# Fitting a nanobody to a RelE/ParE toxin

The surface this nanobody covers combines a partly acidic stretch of helix with loops rich in hydrophobic residues. It belongs to a RelE/ParE family toxin from a type II toxin-antitoxin system of Alphaproteobacteria.

Target: MQPPVNVLQACFYMSKSGRQPVREWLLEMTREDRPTIGEDIKTLEYCWPVGMPRCRAIKGVRHMYEVRSNISDGRTARVLFLLNGGQMVLLHGFLK

Starting nanobody: EVQLVESGGGLVQAGGSLRLSCVASGIDLSNSGIAWYRQPPGNERDWVATIAGTNIRYADSVKGRFTVSRDNAKNTLYLQMNSLEPEDTATYYCWDYFRRIWGQGTLVTVSS

This is the structural model for those sequences.
């Protein structure tokens, strides 16, 4: 039995002060929404590249993308990330 | 409604070939990560192959024998299986990574 091979490795951006904005933001999400967002991020590790509506390139910023998760109450969670080689560096999370 | 429907399974002799189809409705396969899995009788589901964009990856046990392709106009994923062996006997499923849904499966039986 062979598991799927990762294409990317997700990691949390850490500021010079030690803060990890996306990690902190995820901990503020509900027990219902947090796994949905986390699973979508993990999915990109196994099946990259992915286009709209799940993932989009950020216009005007090279190597920056956002992953979009459909969460409770009809909202969309968005997580910005930077691709650096095989790393998917999670920069910022927000709701829309 | 999102659905994945596999077809093309059947009985085939060792050394033979089959082509499986996975037809999607309610999603656009060209923008999804999709995989083939198989479940041998009495066992858990094993990964077979993944396609995301133009990137295709295979399990070592099927490399060189199985080929994945996609027909975007028909919203269909194919698994071409050549040089089949009895160990390939399984129910074959397609899996959508983002929606986390399975198809119903299609049974492939390879006899010696």
């Amino acid at each position: 039995m062979q598991p799927p091979v990762n294409v990317l490795q997700a990691c949390f951006y850490m500021s010079k002060s030690g803060r990890q904005p996306v990690r902190e933001w995820l901990l503020e999400m509900t027990r219902e929404d947090r796994p949905t967002i986390g699973e979508d991020i993990k999915t990109l590790e196994y099946c990259w590249p992915v286009g709209m509506p799940r993932c989009r390139a950020i216009k005007g910023v090279r190597h920056m993308y956002e992953v979009r998760s459909n969460i409770s109450d009809g909202r969309t969670a968005r997580v910005l990330f930077l691709l650096n080689g095989g790393q998917m560096v999670l920069l910022h999370g927000f709701l829309k | 409604e999102v659905q994945l429907v596999e077809s093309g399974g059947g009985l085939v002799q060792a050394g033979g070939s089959l082509r499986l189809s996975c037809v999607a409705s309610g999603i656009d396969l060209s923008n999804s990560g999709i995989a083939w899995y198989r479940q041998p009788p009495g066992n858990e589901r094993d990964w077979v192959a993944t396609i995301a964009g133009t990137n295709i990856r295979y399990a070592d046990s099927v490399k060189g024998r199985f080929t994945v392709s996609r027909d975007n106009a028909k919203n269909t994923l194919y698994l071409q299986m050549n040089s089949l062996e009895p160990e390939d006997t399984a129910t074959y499923y397609c899996w959508d990574y983002f929606r986390r849904i399975w198809g119903q499966g299609t049974l492939v039986t390879v006899s010696s």

All structures and outcomes here come from comparing computed models, with nothing measured. Numbering is sequential along each chain and follows no antibody scheme. Every mutation is made in the current lead, the best nanobody so far.

## 1. A52Y

Problem: In the binder's CDR2 loop, A52 rests against target C47 and W48. What happens with tyrosine here?

Solution: Predicted binding is greatly reduced, and no reliable complex emerges. The ring is probably too large for the space.

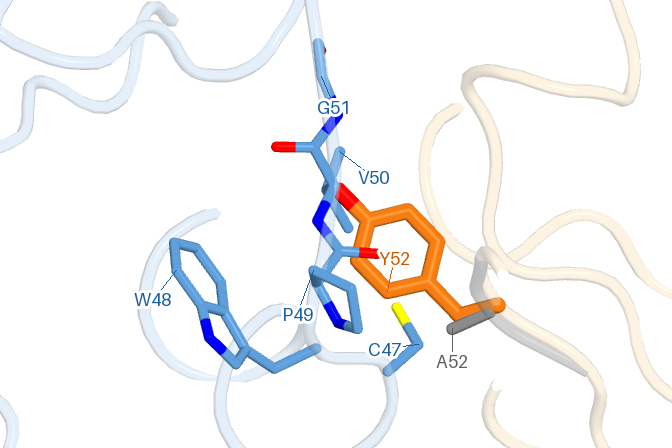
A52Y overlaid on the earlier pose, with the old side chain gray, the new one orange and target residues C47 to G51 blue. Dashes in these pictures mark polar contacts in a single prediction; the text goes by what most predictions agree on, which may be fewer bonds.

## 2. Y58F/R100I

Problem: Binder Y58 has no steady target contact, while R100 in CDR3 forms salt bridges with target E39 and D40. How does a less polar pair fare?

Solution: Computed binding goes down sharply. Losing the positive charge is a plausible cause, although this mutant cannot separate the two mutations.

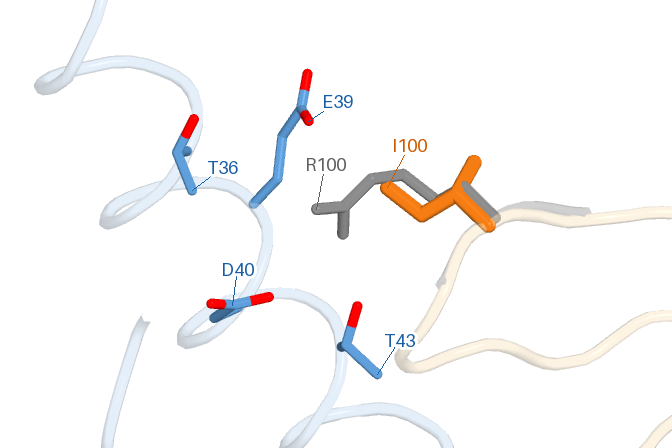
R100I overlaid on the earlier pose, beside target E39 and D40.

## 3. R100L

Problem: What if only R100 changes, presenting leucine to the same acidic target pair?

Solution: This alone greatly reduces predicted binding. A hydrocarbon side chain presumably offers the two carboxylates nothing in place of a positive partner.

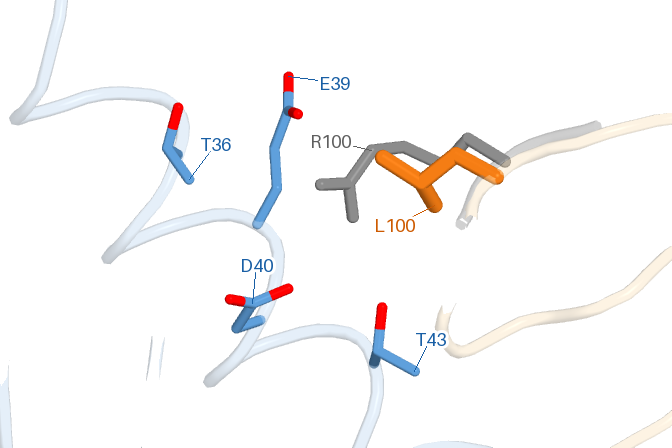
R100L on the earlier pose, with target E39, D40 and T43.

## 4. R57T/Y97N

Problem: Binder R57 touches target V7, and Y97 in CDR3 lies against target T43 and C47. What do shorter polar residues do?

Solution: Computed binding falls steeply. Both may fail to reach their partners, but without a dependable model neither can be singled out.

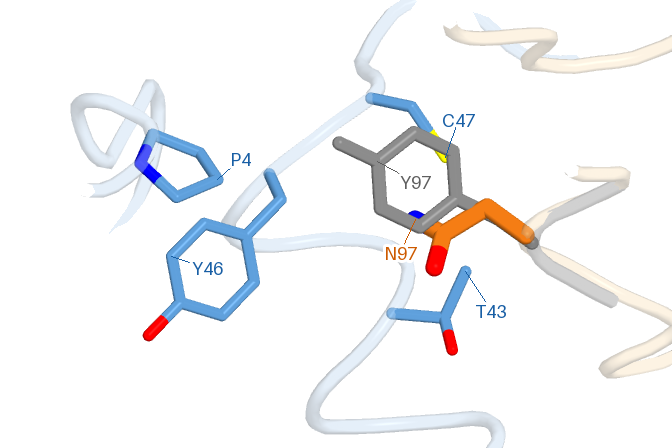
Y97N placed on the earlier pose, near target T43, Y46 and C47.

## 5. A52S

Problem: Serine adds a hydroxyl to binder A52, beside target C47 and W48. Which way does the prediction go?

Solution: Predicted binding is improved, and this mutant becomes the current lead. S52 keeps both contacts and adds a hydrogen bond to the backbone of target W48. It seems to supply a polar partner without crowding the loop.

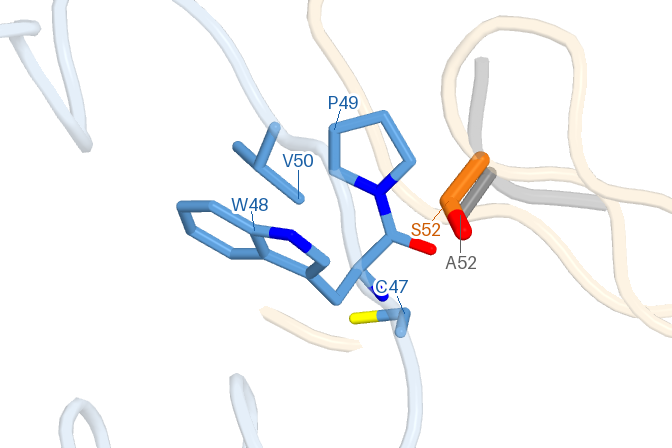
A52S beside target C47, W48, P49 and V50.

## 6. Y97E

Problem: The binder's Y97 covers target T43 and C47. What follows when glutamate takes its place?

Solution: Computed binding drops far below that of the current lead. Glutamate gives up the ring and brings negative charge toward an acidic helix, and either could be costly.

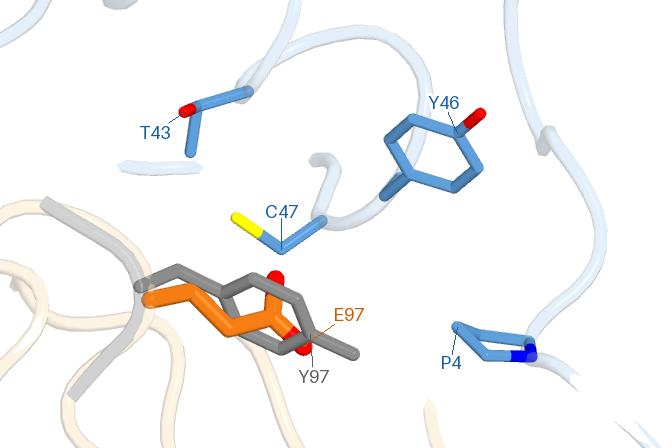
Y97E overlaid on the earlier pose, with target P4, T43 and C47.

## 7. N55F/R57N

Problem: Binder N55 hydrogen-bonds to the backbone of target W48. In the current lead, R57 bonds to the backbones of target V5 and Y46 and touches V7. How do phenylalanine and asparagine compare?

Solution: Predicted binding is much reduced. The mutant's placement is uncertain, but phenylalanine's side chain cannot make the old bond, and asparagine probably lacks arginine's reach.

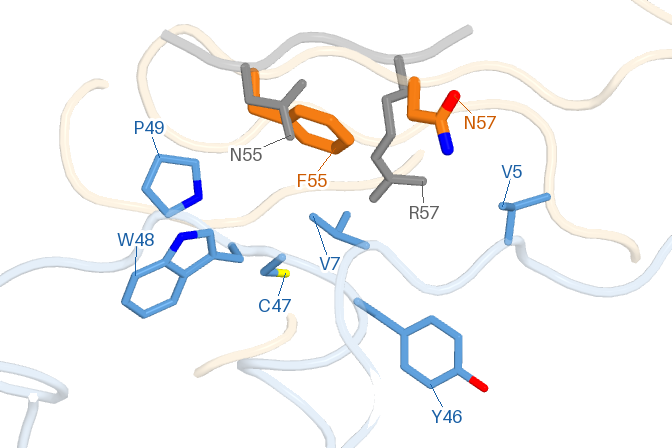
N55F/R57N with target V5, V7, Y46 and W48.

## 8. Y97R

Problem: Suppose binder Y97, against target T43 and C47, becomes arginine. What does a positive charge do here?

Solution: Computed binding goes down heavily. Since both charges fare badly, the likelier explanation is the loss of aromatic packing.

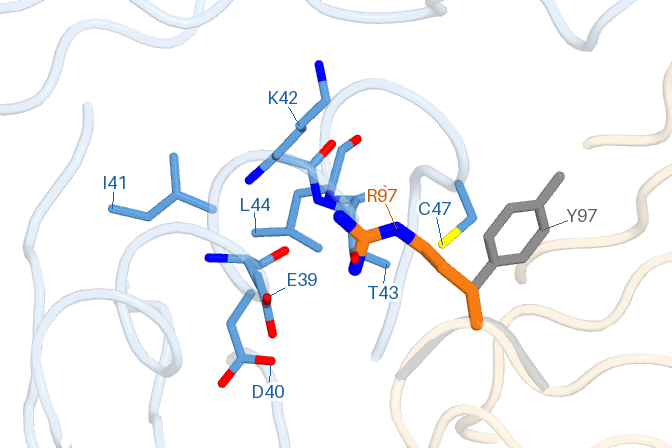
Y97R on the earlier pose, alongside target E39 to L44 and C47.

## 9. N55L/R57S

Problem: Binder N55 and R57 hold the target backbone at W48, V5 and Y46. What is the effect of leucine and serine?

Solution: The result is a large reduction in predicted binding. Lost hydrogen bonds would explain both mutants of this pair, though each position's share is unknown.

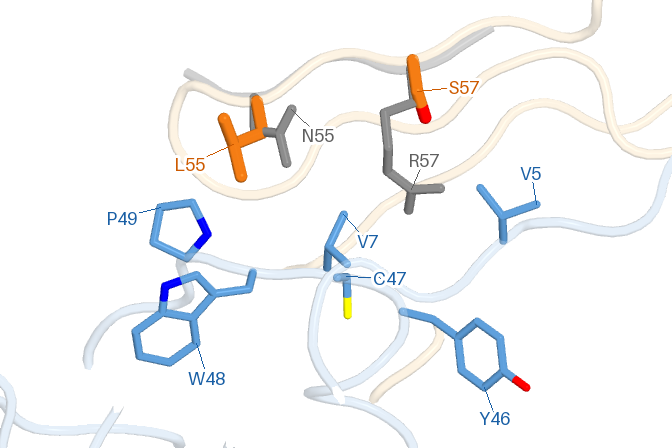
N55L/R57S superimposed on the earlier pose, near target V5, Y46 and W48.

## 10. A59V/F98G

Problem: Binder A59 grazes target Q2, while F98 in CDR3 nestles among target D40, T43, L44, V50 and R54. What comes of enlarging one and shrinking the other?

Solution: Computed binding plunges. Glycine removes a broad contact and may loosen the loop, although valine could also contribute.

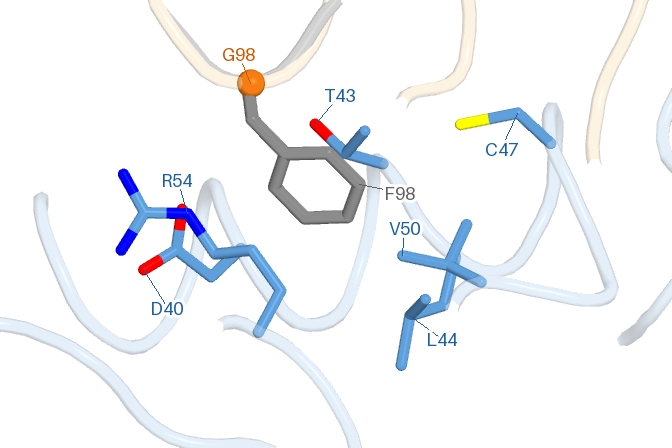
F98G on the earlier pose, among target T43, L44, V50 and R54.

## 11. S52L

Problem: Binder S52 touches target C47 and W48 and bonds to the latter's backbone. How does leucine fare?

Solution: Predicted binding is strongly reduced. Leucine lacks the hydroxyl, but alanine manages without one, so bulk is the more probable cause.

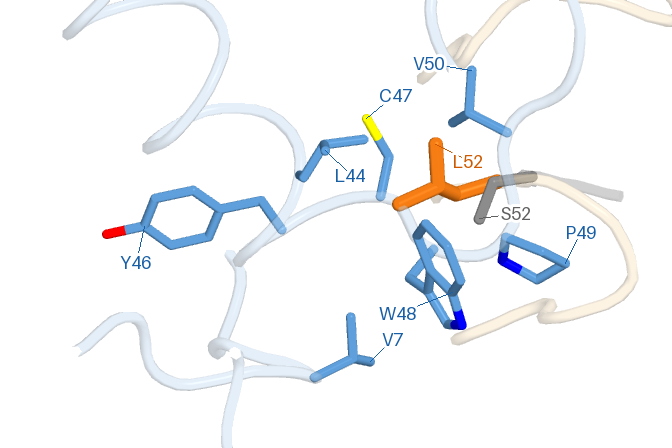
S52L overlaid on the earlier pose, near target C47, W48 and V50.

## 12. R100K

Problem: Binder R100 forms salt bridges with target E39 and D40 and bonds to the E39 backbone. What changes with lysine?

Solution: Predicted binding is essentially unchanged, so the current lead keeps arginine. K100 only brushes target E39 and T43, which suggests that nearby positive charge matters more than particular salt bridges.

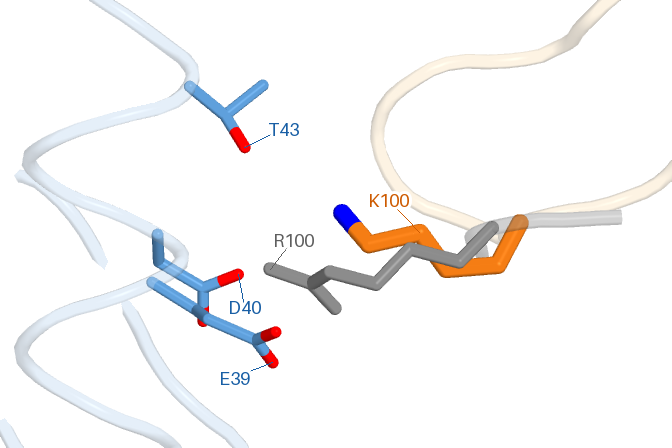
R100K beside target E39, D40 and T43.

## 13. S52Y/A59Q

Problem: Binder S52 sits against target C47 and W48, and A59 lightly touches target Q2. What if both grow?

Solution: Computed binding goes down by a wide margin. This fits the crowding inferred from A52Y and leaves glutamine's own effect unknown.

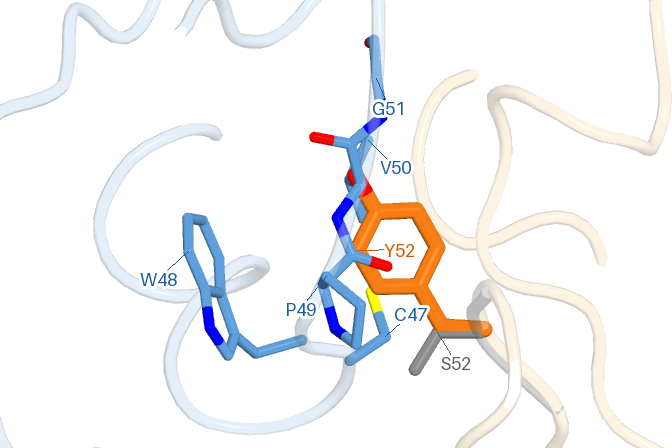
S52Y placed on the earlier pose, beside target C47 to G51.

## 14. R99N

Problem: Binder R99 in CDR3 has no steady contact in the current lead, though it lies near target R54 in the starting design. What does asparagine do?

Solution: Computed binding goes up, and R99N joins A52S in the current lead. N99 hydrogen-bonds to target R54, while binder W47 and R57 gain contact with target V5. A neutral partner probably replaces repulsion between like charges.

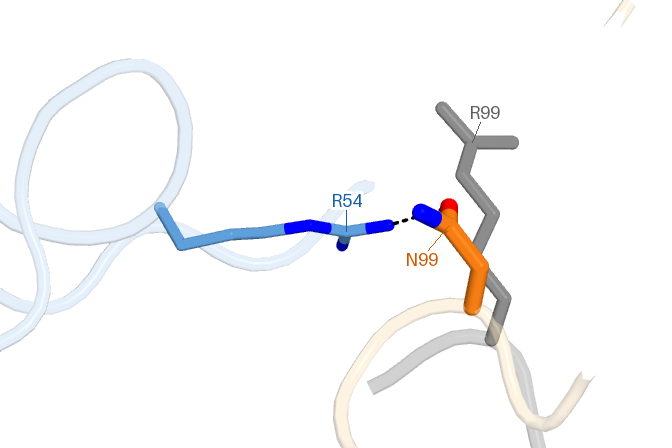
R99N with target R54.

## 15. F98L

Problem: Binder F98 contacts target D40, T43, L44, V50 and R54. How does leucine, also hydrophobic, compare?

Solution: Predicted binding is reduced. L98 still touches target V50 and R54 and makes a backbone hydrogen bond to R54, but the helix contacts vanish. Binder Y97 also loses target T43, and N99 its bond to R54. The ring appears necessary to span helix and loop.

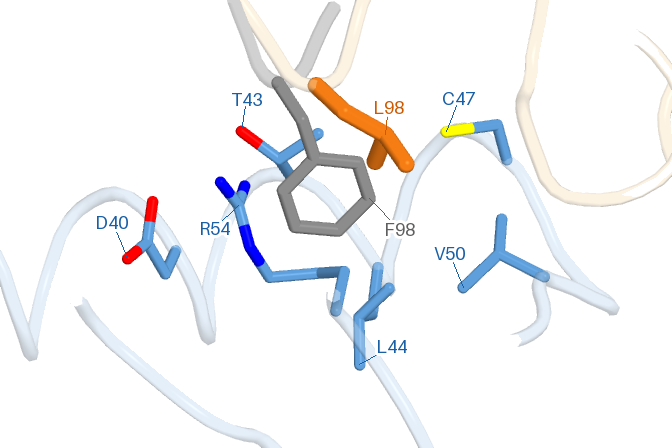
F98L among target D40, T43, L44, V50 and R54.

## 16. G33A/R100K

Problem: Binder G33 in CDR1 scarcely reaches target C47 and V50, while R100 pairs with target E39 and D40. What do alanine and lysine do together?

Solution: Predicted binding is improved, and both mutations are kept. A33 presses against target C47, and K100 forms a salt bridge with E39 only. Binder W47 loses contact with target Q2 and V5, and R57 stops packing against V5. The new methyl group may explain the gain, since R100K alone makes little difference in an earlier lead, but G33A is never tested separately.

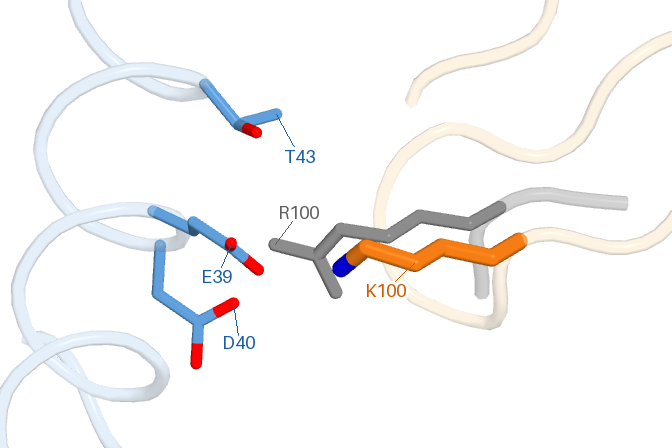
R100K near target E39, D40 and T43.

## What this target wants

The best design carries G33A/A52S/R99N/K100, with that lysine supplied by R100K. Its predicted binding is greatly improved over the start, and its interface is modelled with confidence.

Final nanobody: EVQLVESGGGLVQAGGSLRLSCVASGIDLSNSAIAWYRQPPGNERDWVATISGTNIRYADSVKGRFTVSRDNAKNTLYLQMNSLEPEDTATYYCWDYFNKIWGQGTLVTVSS

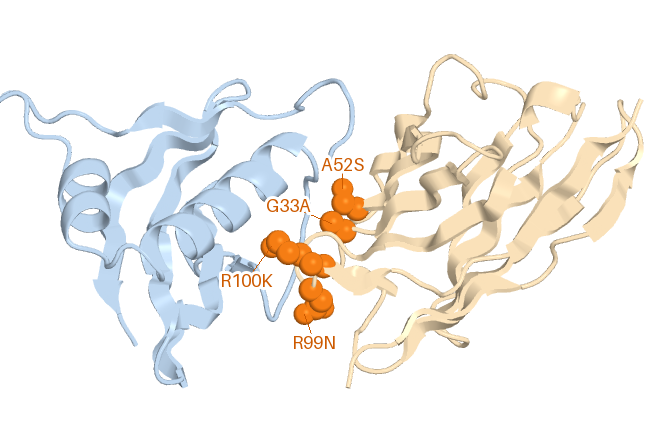
The final complex, with the target pale blue, the binder pale orange and side chains that differ from the start as orange spheres.

The predictions favor aromatic rings at binder positions 97 and 98, covering the target around T43, L44, C47 and V50. Beside them, they favor neutral, polar N99 facing target R54, and arginine or lysine at binder position 100 near target E39.

Around target C47 and W48, small binder side chains do best: serine at 52 and, less certainly, alanine at 33. Binder N55 and R57 hydrogen-bond to the target backbone and seem worth keeping, though the evidence comes only from double mutants.

On the binder, the predictions argue against bulk at 52, charge at 97, a smaller side chain at 98 and a hydrophobic one at 100.